The target is a CdiI immunity protein domain-containing protein from Methylocystis.

Target sequence: MKVPDALYEMCGWFDLELEENIPEGSDDISYAIGHLSEDEKGIVKDFLTEILTGDPSDKELEAVWFDGGARVGFADQQHYRVYLEEIWRRLKAEGSSQGE

Starting antibody Fv, numbered sequentially along each chain: VH: QVQLQQSGPEDVKPGASVKISCKASGYSITDENYYWNWVKQSPGKGLEWLAHIDHMDDAYYNPSLKSRATLTVDKSSSTVYLELRSLTSEDSSVYYCARSGSPSSDDYETYWGQGTTVTVSS VL: DIVMTQTPSSLPVSLGDQASISCRSSQSPPRKNMNPLLEWYLQKPGQSPKLLIYKVSNRASGVPDRFSGSGSGTDFTLKISRVEAEDLGIYYCFQELRRPSTFGAGTKLELK

Predicted structure:
Amino acid sequence: MKVPDALYEMCGWFDLELEENIPEGSDDISYAIGHLSEDEKGIVKDFLTEILTGDPSDKELEAVWFDGGARVGFADQQHYRVYLEEIWRRLKAEGSSQGE
Amino acid sequence: QVQLQQSGPEDVKPGASVKISCKASGYSITDENYYWNWVKQSPGKGLEWLAHIDHMDDAYYNPSLKSRATLTVDKSSSTVYLELRSLTSEDSSVYYCARSGSPSSDDYETYWGQGTTVTVSS
Amino acid sequence: DIVMTQTPSSLPVSLGDQASISCRSSQSPPRKNMNPLLEWYLQKPGQSPKLLIYKVSNRASGVPDRFSGSGSGTDFTLKISRVEAEDLGIYYCFQELRRPSTFGAGTKLELK
């Protein structure tokens, strides 16, 4: 599947070294999102809005995750949804705090 | 069907450089994301991953190369080049290119070139 | 670097035997429910490696169902339910999750 380059820039940070790279007081998702510019965050947010509101299967979300360049997978196929939905929620929350 | 064709064998002296090509041909590419990998195999030995370059043109090199290698891509000809500099007898090996797509759940495949033998002899 | 430890280094078999090859990663994934992008390759003499298994347990296109992969965390296994002559050669596990990507040292599947 074709994914935005901005998603590819973000998801590639999910690898075996992930925990070693996370700054104190942060987590894996904040670390990955933090590599994006504000424009790139908007692109990822819009893409995830389109996908996640389109009634996707867990298999389709697994494809988004790996086509996005992630280097780790999950044993439970449902976890791709958990991660992608949480990324989407945080990107939406950042947008509401803009200008404050 | 994707086929990878590598350049022919190289017989060179210590201190020389070589530039190995790997050309993809075939019409059927199913993934939009890809990695070009280079893998070394010394005679009678196992496999060593050397480097890759991704579809964003970001290259990553095994530290074992000690900054002696450069990957470049000619997208118009679907050809990747591995340049190895300052060769020693320890660089005498077969060098493979391999192209992989994204590991989505369907029809994932890796394509391997035939290998290029490099012999470094005084 | 992540070290991939394969056992055994040599596996003598008779045709029709079951075979089992182990691969252990020196480093765990960051989460319990995460798995590395672990692959298995077969290399026959004079040939390039050929992909058998990707993402721990998925068979590549054209790979017979007598090949199966399993594992999680640091421990991964390739099983061949009934060895055929075409299965002989050297098997490598491979991780491409942390750079540099690394192969195991290989397991030679050979006739007794």

Every structure and binding effect here is a computed prediction, and none was measured.

Trial 1 is light-chain N33G. This CDR-L1 asparagine hydrogen-bonds to target His79 and pairs backbones with Ala75. The predicted hold on the target is looser, and no reliable pose emerges. Glycine probably costs the His79 contact and makes the loop floppier.

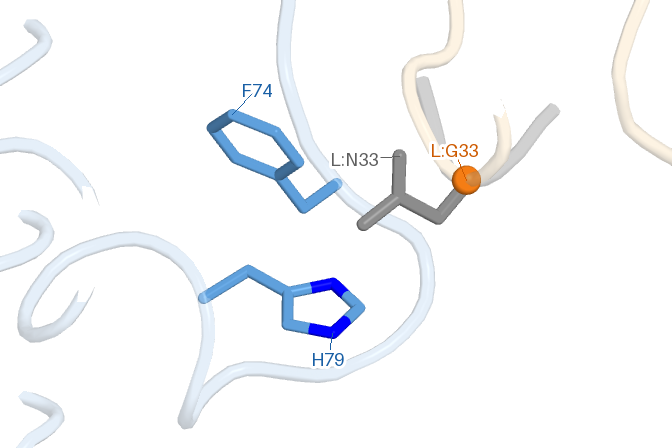
Light-chain N33G near target Phe74 and His79, with the old side chain gray, the new one orange and target residues blue. Only one of the repeated predictions is pictured each time, with dashes for its possible hydrogen bonds; a bond that most other predictions lack is treated as absent in the text.

Trial 2 combines heavy-chain N33D/S104F with light-chain R99K. The old residues respectively bond to target Asp67's backbone, rest on Ala63 and sit near the like-charged Arg71. Compared with the incumbent, still the starting design, predicted affinity falls. The placement is uncertain, though an aspartate beside Asp67 could be repelled.

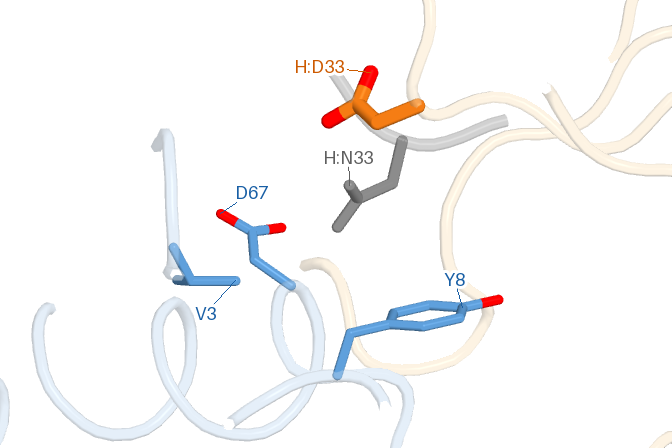
Heavy-chain N33D, overlaid on the earlier pose, with target Tyr8 and Asp67.

Trial 3, light-chain R98F, replaces a CDR-L3 arginine that forms salt bridges with target Glu17 and Glu20. The prediction flags an affinity loss. No dependable complex is modelled, but this acidic patch likely prefers a positive charge to a ring.

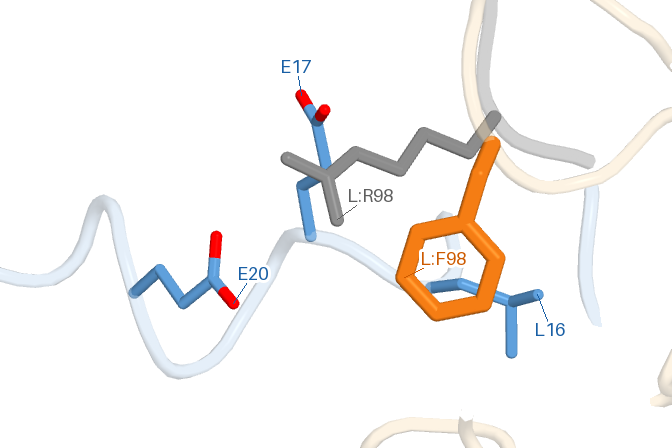
Light-chain R98F, overlaid on the earlier pose, with target Glu17 and Glu20.

Trial 4 joins heavy-chain D54N/P103G to light-chain R31P. Heavy-chain Asp54 bonds to target Tyr8 and Pro103 lies against Phe66, while light-chain Arg31 engages Glu19, Asp28 and Tyr83. The interface is expected to weaken. With the pose unresolved and several contacts at stake, no single swap can be blamed.

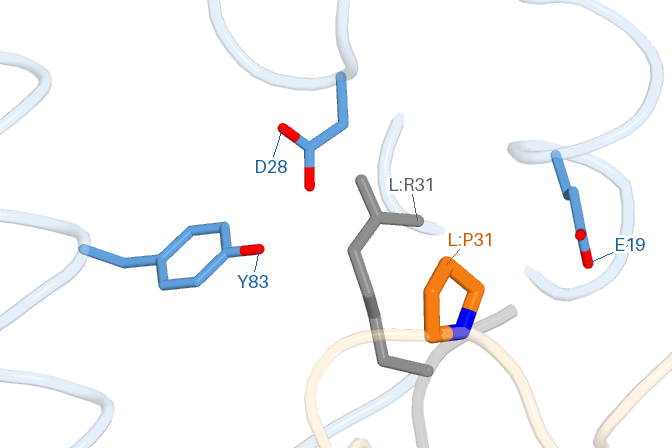
Light-chain R31P with target Glu19, Asp28 and Tyr83.

Trial 5, heavy-chain M56R, alters a CDR-H2 methionine lying against target Asp5 and Tyr8. The modelled hold is about the same. Arginine keeps both contacts and adds a salt bridge to Asp5, but heavy-chain Tyr35 loses its bond to Tyr8, so gains and losses may cancel. The incumbent stays.

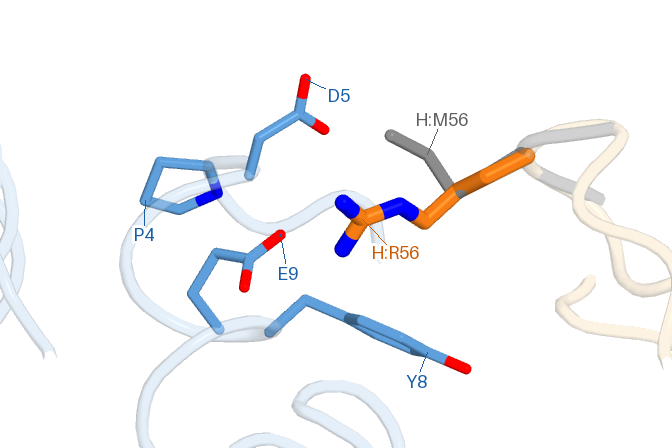
Heavy-chain M56R near target Asp5 and Tyr8, with the old binder overlaid on the new pose.

Trial 6 makes heavy-chain E32Y/S102W and light-chain R31V. Heavy-chain Glu32 touches target Lys2 and Ser102 bonds to Asp67, while light-chain Arg31 reaches Glu19, Asp28 and Tyr83. The variant shows a predicted loss of affinity and no clear binding mode. Tryptophan may crowd its site, and valine cannot replace arginine's polar bonds.

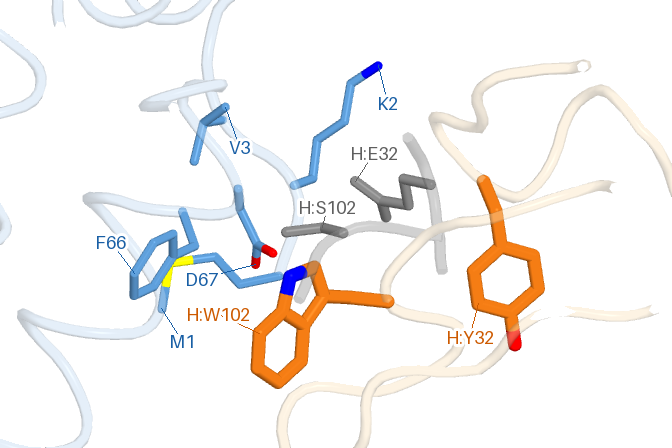
Heavy-chain E32Y/S102W, overlaid on the earlier pose, with target Lys2, Phe66 and Asp67.

Trial 7 pairs heavy-chain Y35N with light-chain P30L/L97R. The tyrosine bonds to target Tyr8, the proline touches Leu16 and Glu19, and the leucine meets Leu16, Arg71 and Val72. The computed result points to lower affinity. The geometry is unsettled, but a long cation beside target Arg71 is a plausible liability.

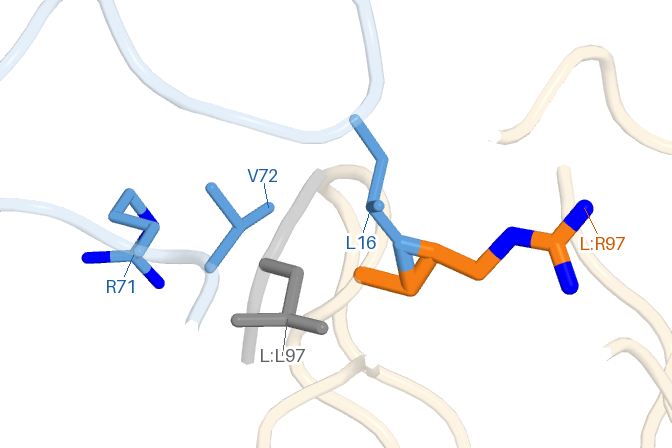
Light-chain L97R with target Leu16, Arg71 and Val72.

Trial 8, light-chain L97A, changes only that CDR-L3 leucine against target Leu16, Arg71 and Val72. The interface is predicted to become far stronger, and this design becomes the incumbent. Alanine still touches Leu16 and now pairs backbones with it, while light-chain Leu37 gains a backbone bond to Arg71. The smaller side chain apparently lets the loops settle closer, outweighing a lost salt bridge between light-chain Arg31 and target Glu19.

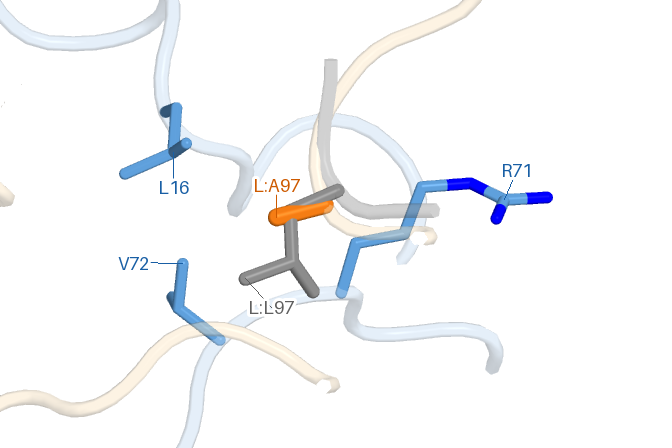
Light-chain L97A with target Leu16, Arg71 and Val72.

Trial 9 brings heavy-chain S102R and light-chain R31F/N33T. The serine bonds to target Asp67, the arginine to Asp28 and Tyr83, and the asparagine to His79 and Ala75. The predicted hold is far looser. All three replacements touch the target, yet the bonds to Asp67, Asp28, Tyr83 and His79 vanish. Packing seems a poor substitute for them.

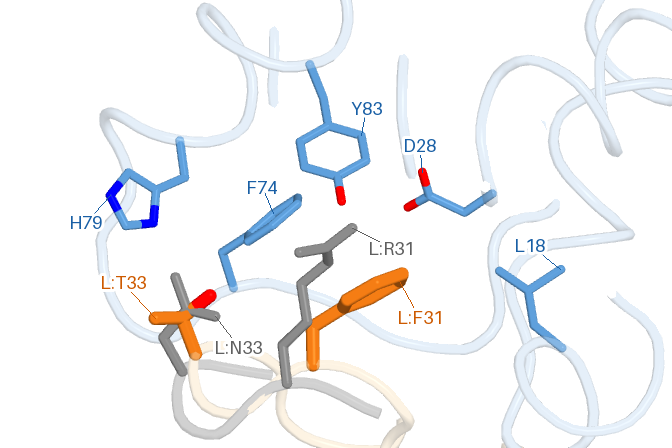
Light-chain R31F/N33T with target Asp28, His79 and Tyr83.

Trial 10 is heavy-chain N33F/Y35L with light-chain R98K, whose old residues bond to target Asp67, Tyr8 and Glu17 respectively. Computed affinity is essentially unchanged, so the incumbent remains. Phenylalanine and lysine keep touching their partners without those bonds, and leucine makes no lasting contact. The bonds may be dispensable, or the effects may offset one another.

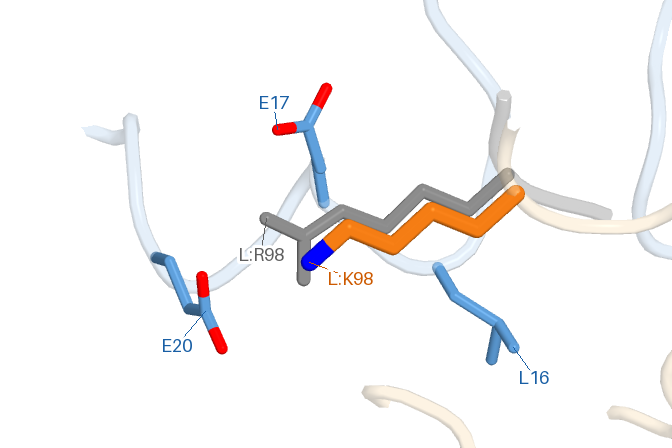
Light-chain R98K with target Leu16, Glu17 and Glu20.

Trial 11 combines heavy-chain S102N/S104A with light-chain R98K. Both CDR-H3 serines bond to target Asp67, the second also touches Ala63, and the arginine pairs with Glu17. The prediction signals an affinity gain, and all three swaps enter the incumbent. Heavy-chain Asn102 keeps the Asp67 bond, adds one to Ala63's backbone and touches Phe66. Heavy-chain Ala104 nestles against Glu62 and Ala63 and bonds to Lys59 through its backbone, while the lysine retains the Glu17 bridge. A closer fit to this target helix may explain the gain, though no swap is isolated.

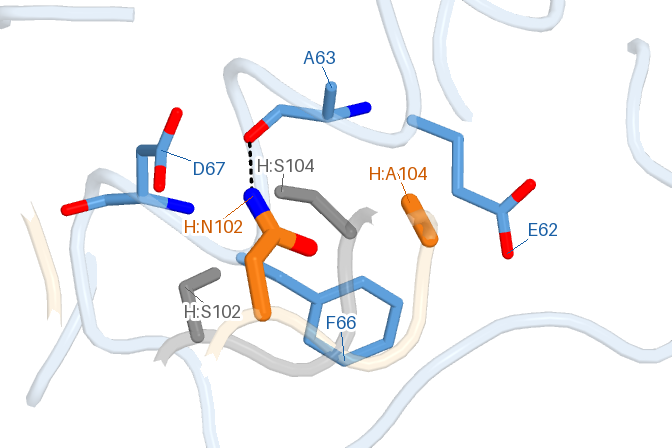
Heavy-chain S102N/S104A with target Glu62, Ala63, Phe66 and Asp67.

Trial 12 makes heavy-chain N102D and light-chain R31I/K98R. The asparagine engages target Ala63, Phe66 and Asp67, the arginine Asp28 and Tyr83, and the lysine Glu17. The interface is expected to become far weaker, with no trustworthy pose. Arginine served at light-chain 98 before, so suspicion falls on an acid facing Asp67 and an isoleucine unable to bond to Asp28.

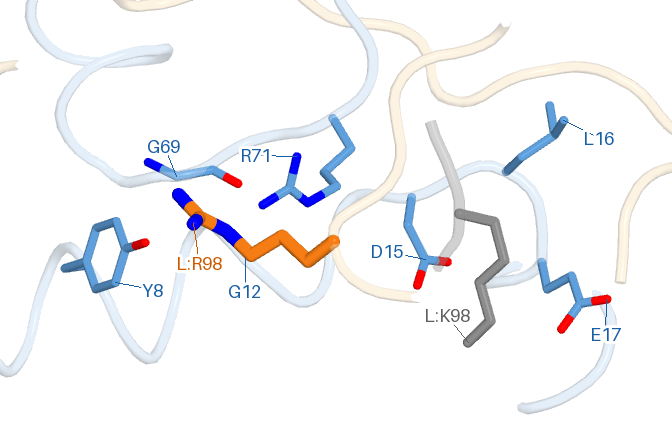
Light-chain K98R, overlaid on the earlier pose, with target Asp15, Leu16 and Glu17.

Trial 13 joins heavy-chain N33Y to light-chain N33S/A97L. The heavy-chain asparagine bonds to target Phe66 and Asp67, the light-chain one to His79 and Ala75, and the alanine to Leu16's backbone. The modelled hold is far looser. Tyrosine reaches Lys2 and Val3, but serine loses the His79 bond and leucine the Leu16 backbone bond. The latter reverses trial 8 and probably contributes.

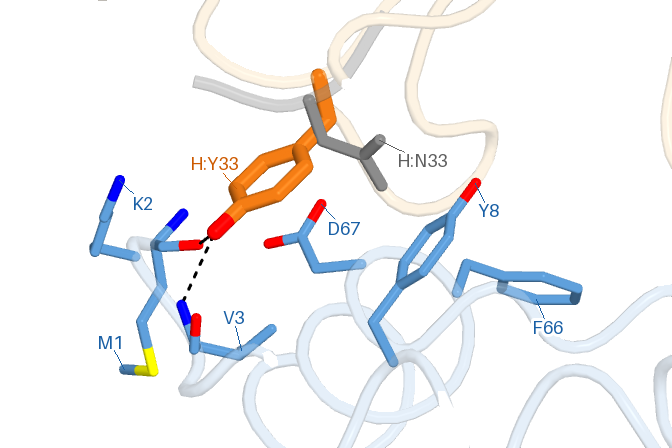
Heavy-chain N33Y with target Lys2, Val3, Phe66 and Asp67.

Trial 14 is heavy-chain H52R/D54S with light-chain N33G. The histidine grazes target Arg71, the aspartate bonds to and lies against Tyr8, and the asparagine contacts Phe74, Ala75 and His79. Predicted affinity drops relative to the incumbent. Arginine sets like charge beside Arg71, serine keeps the Tyr8 bond without the packing, and glycine keeps only the Ala75 backbone bond. Each could contribute.

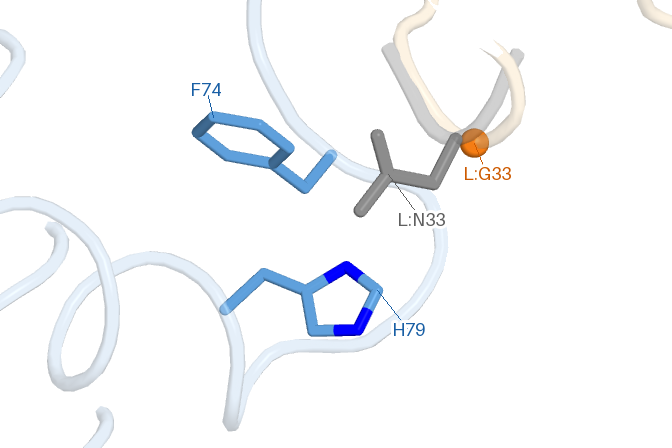
Light-chain N33G with target Phe74 and His79.

Trial 15 pairs heavy-chain N33S/A104K with light-chain R31E. The asparagine bonds to target Phe66 and Asp67, the alanine meets Lys59, Glu62 and Ala63, and the arginine bonds to Asp28 and Tyr83. The computation flags a large affinity loss and cannot place the binder reliably. Glutamate may repel Asp28, and lysine may be too long to fit against the helix.

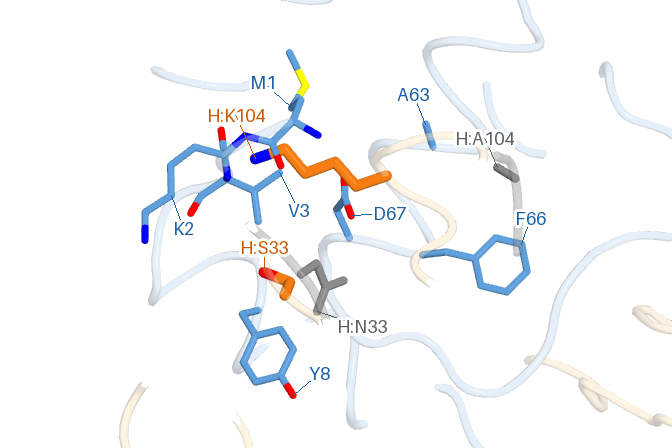
Heavy-chain N33S/A104K, overlaid on the earlier pose, with target Ala63, Phe66 and Asp67.

Trial 16 makes heavy-chain N102V and light-chain S28F/E96D. The asparagine bonds to target Ala63 and Asp67, the serine brushes Leu16, and the glutamate's backbone bonds to Arg71. The interface is predicted to weaken greatly. Phenylalanine still only brushes Leu16 and aspartate adds an Arg71 salt bridge, but valine keeps just a Phe66 contact. Its two missing hydrogen bonds are the likeliest cost.

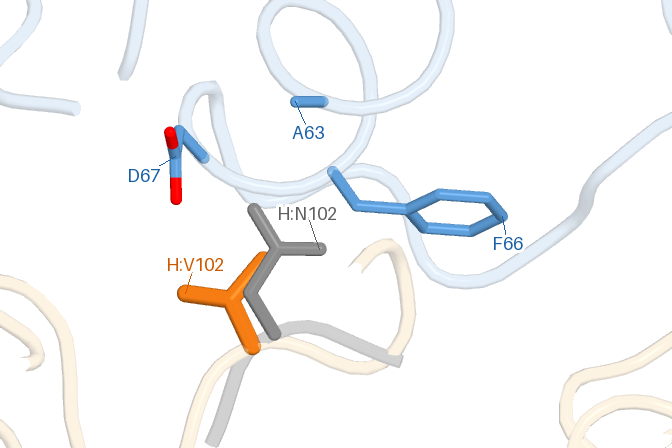
Heavy-chain N102V with target Ala63, Phe66 and Asp67.

Trial 17 combines heavy-chain N33F/H55Q with light-chain R31H. The asparagine bonds to target Phe66 and Asp67, the histidine touches Tyr8, and the arginine bonds to Asp28 and Tyr83. The predicted hold is tighter, and the incumbent takes all three swaps. Phenylalanine spans Tyr8 and Asp67, glutamine stays against Tyr8, and the new histidine hydrogen-bonds to both Asp28 and Tyr83. Added aromatic packing may help, but phenylalanine also appeared in the neutral trial 10, so the credit is uncertain.

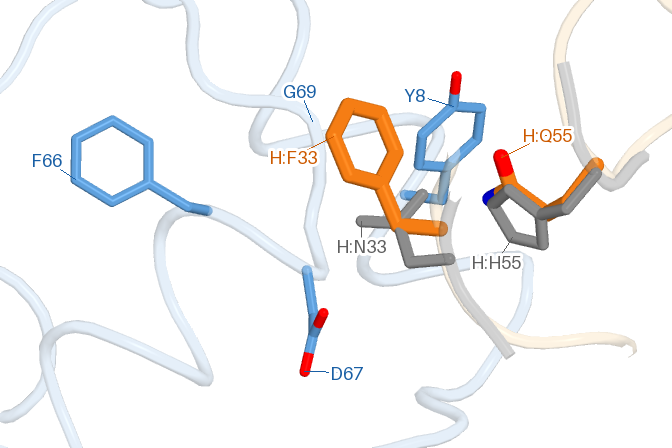
Heavy-chain N33F/H55Q with target Tyr8, Phe66 and Asp67.

Trial 18 brings heavy-chain E32Y/A104K and light-chain M34T. The glutamate touches target Met1 and Lys2, the alanine Glu62 and Ala63, and the methionine Val72, Phe74 and Tyr83. Computed affinity falls sharply, and no convincing pose remains. Lysine may crowd the helix, while threonine is probably too short for methionine's hydrophobic patch.

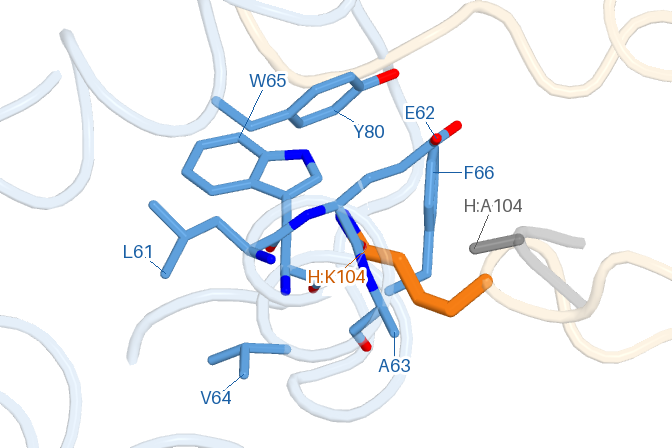
Heavy-chain A104K, overlaid on the earlier pose, with target Glu62, Ala63 and Phe66.

The best design comes from trial 17 and carries heavy-chain N33F/H55Q/S102N/S104A and light-chain R31H/L97A/R98K. It is predicted to bind far better than the start, with a confidently modelled interface.

Final sequence: VH: QVQLQQSGPEDVKPGASVKISCKASGYSITDEFYYWNWVKQSPGKGLEWLAHIDQMDDAYYNPSLKSRATLTVDKSSSTVYLELRSLTSEDSSVYYCARSGNPASDDYETYWGQGTTVTVSS VL: DIVMTQTPSSLPVSLGDQASISCRSSQSPPHKNMNPLLEWYLQKPGQSPKLLIYKVSNRASGVPDRFSGSGSGTDFTLKISRVEAEDLGIYYCFQEAKRPSTFGAGTKLELK

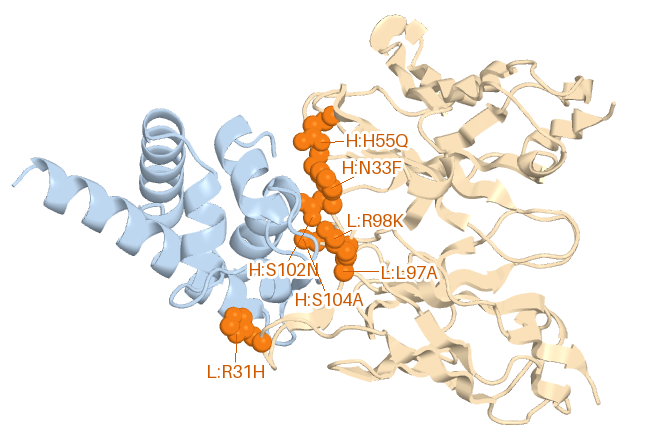
The final complex, with the target pale blue, the binder pale orange and side chains changed from the start as orange spheres.

The predictions favor a close fit with well-placed hydrogen bonds. The clearest preference is for alanine at light-chain 97, pairing backbones with target Leu16. Single swaps also support asparagine at light-chain 33, facing His79, and a positive charge at light-chain 98, facing Glu17.

Combined swaps suggest the rest. Target Asp28 and Tyr83 want a hydrogen-bond donor such as histidine or arginine at light-chain 31. The helix bearing Ala63, Phe66 and Asp67 suits asparagine at heavy-chain 102 and a small residue at 104. Tyr8 accommodates phenylalanine at heavy-chain 33, and Val72 and Phe74 suit methionine at light-chain 34.

The predictions disfavor bulk at light-chain 97 or heavy-chain 104, acids facing target Asp28 or Asp67, added positive charge near Arg71, and nonpolar residues at light-chain 31 or heavy-chain 102.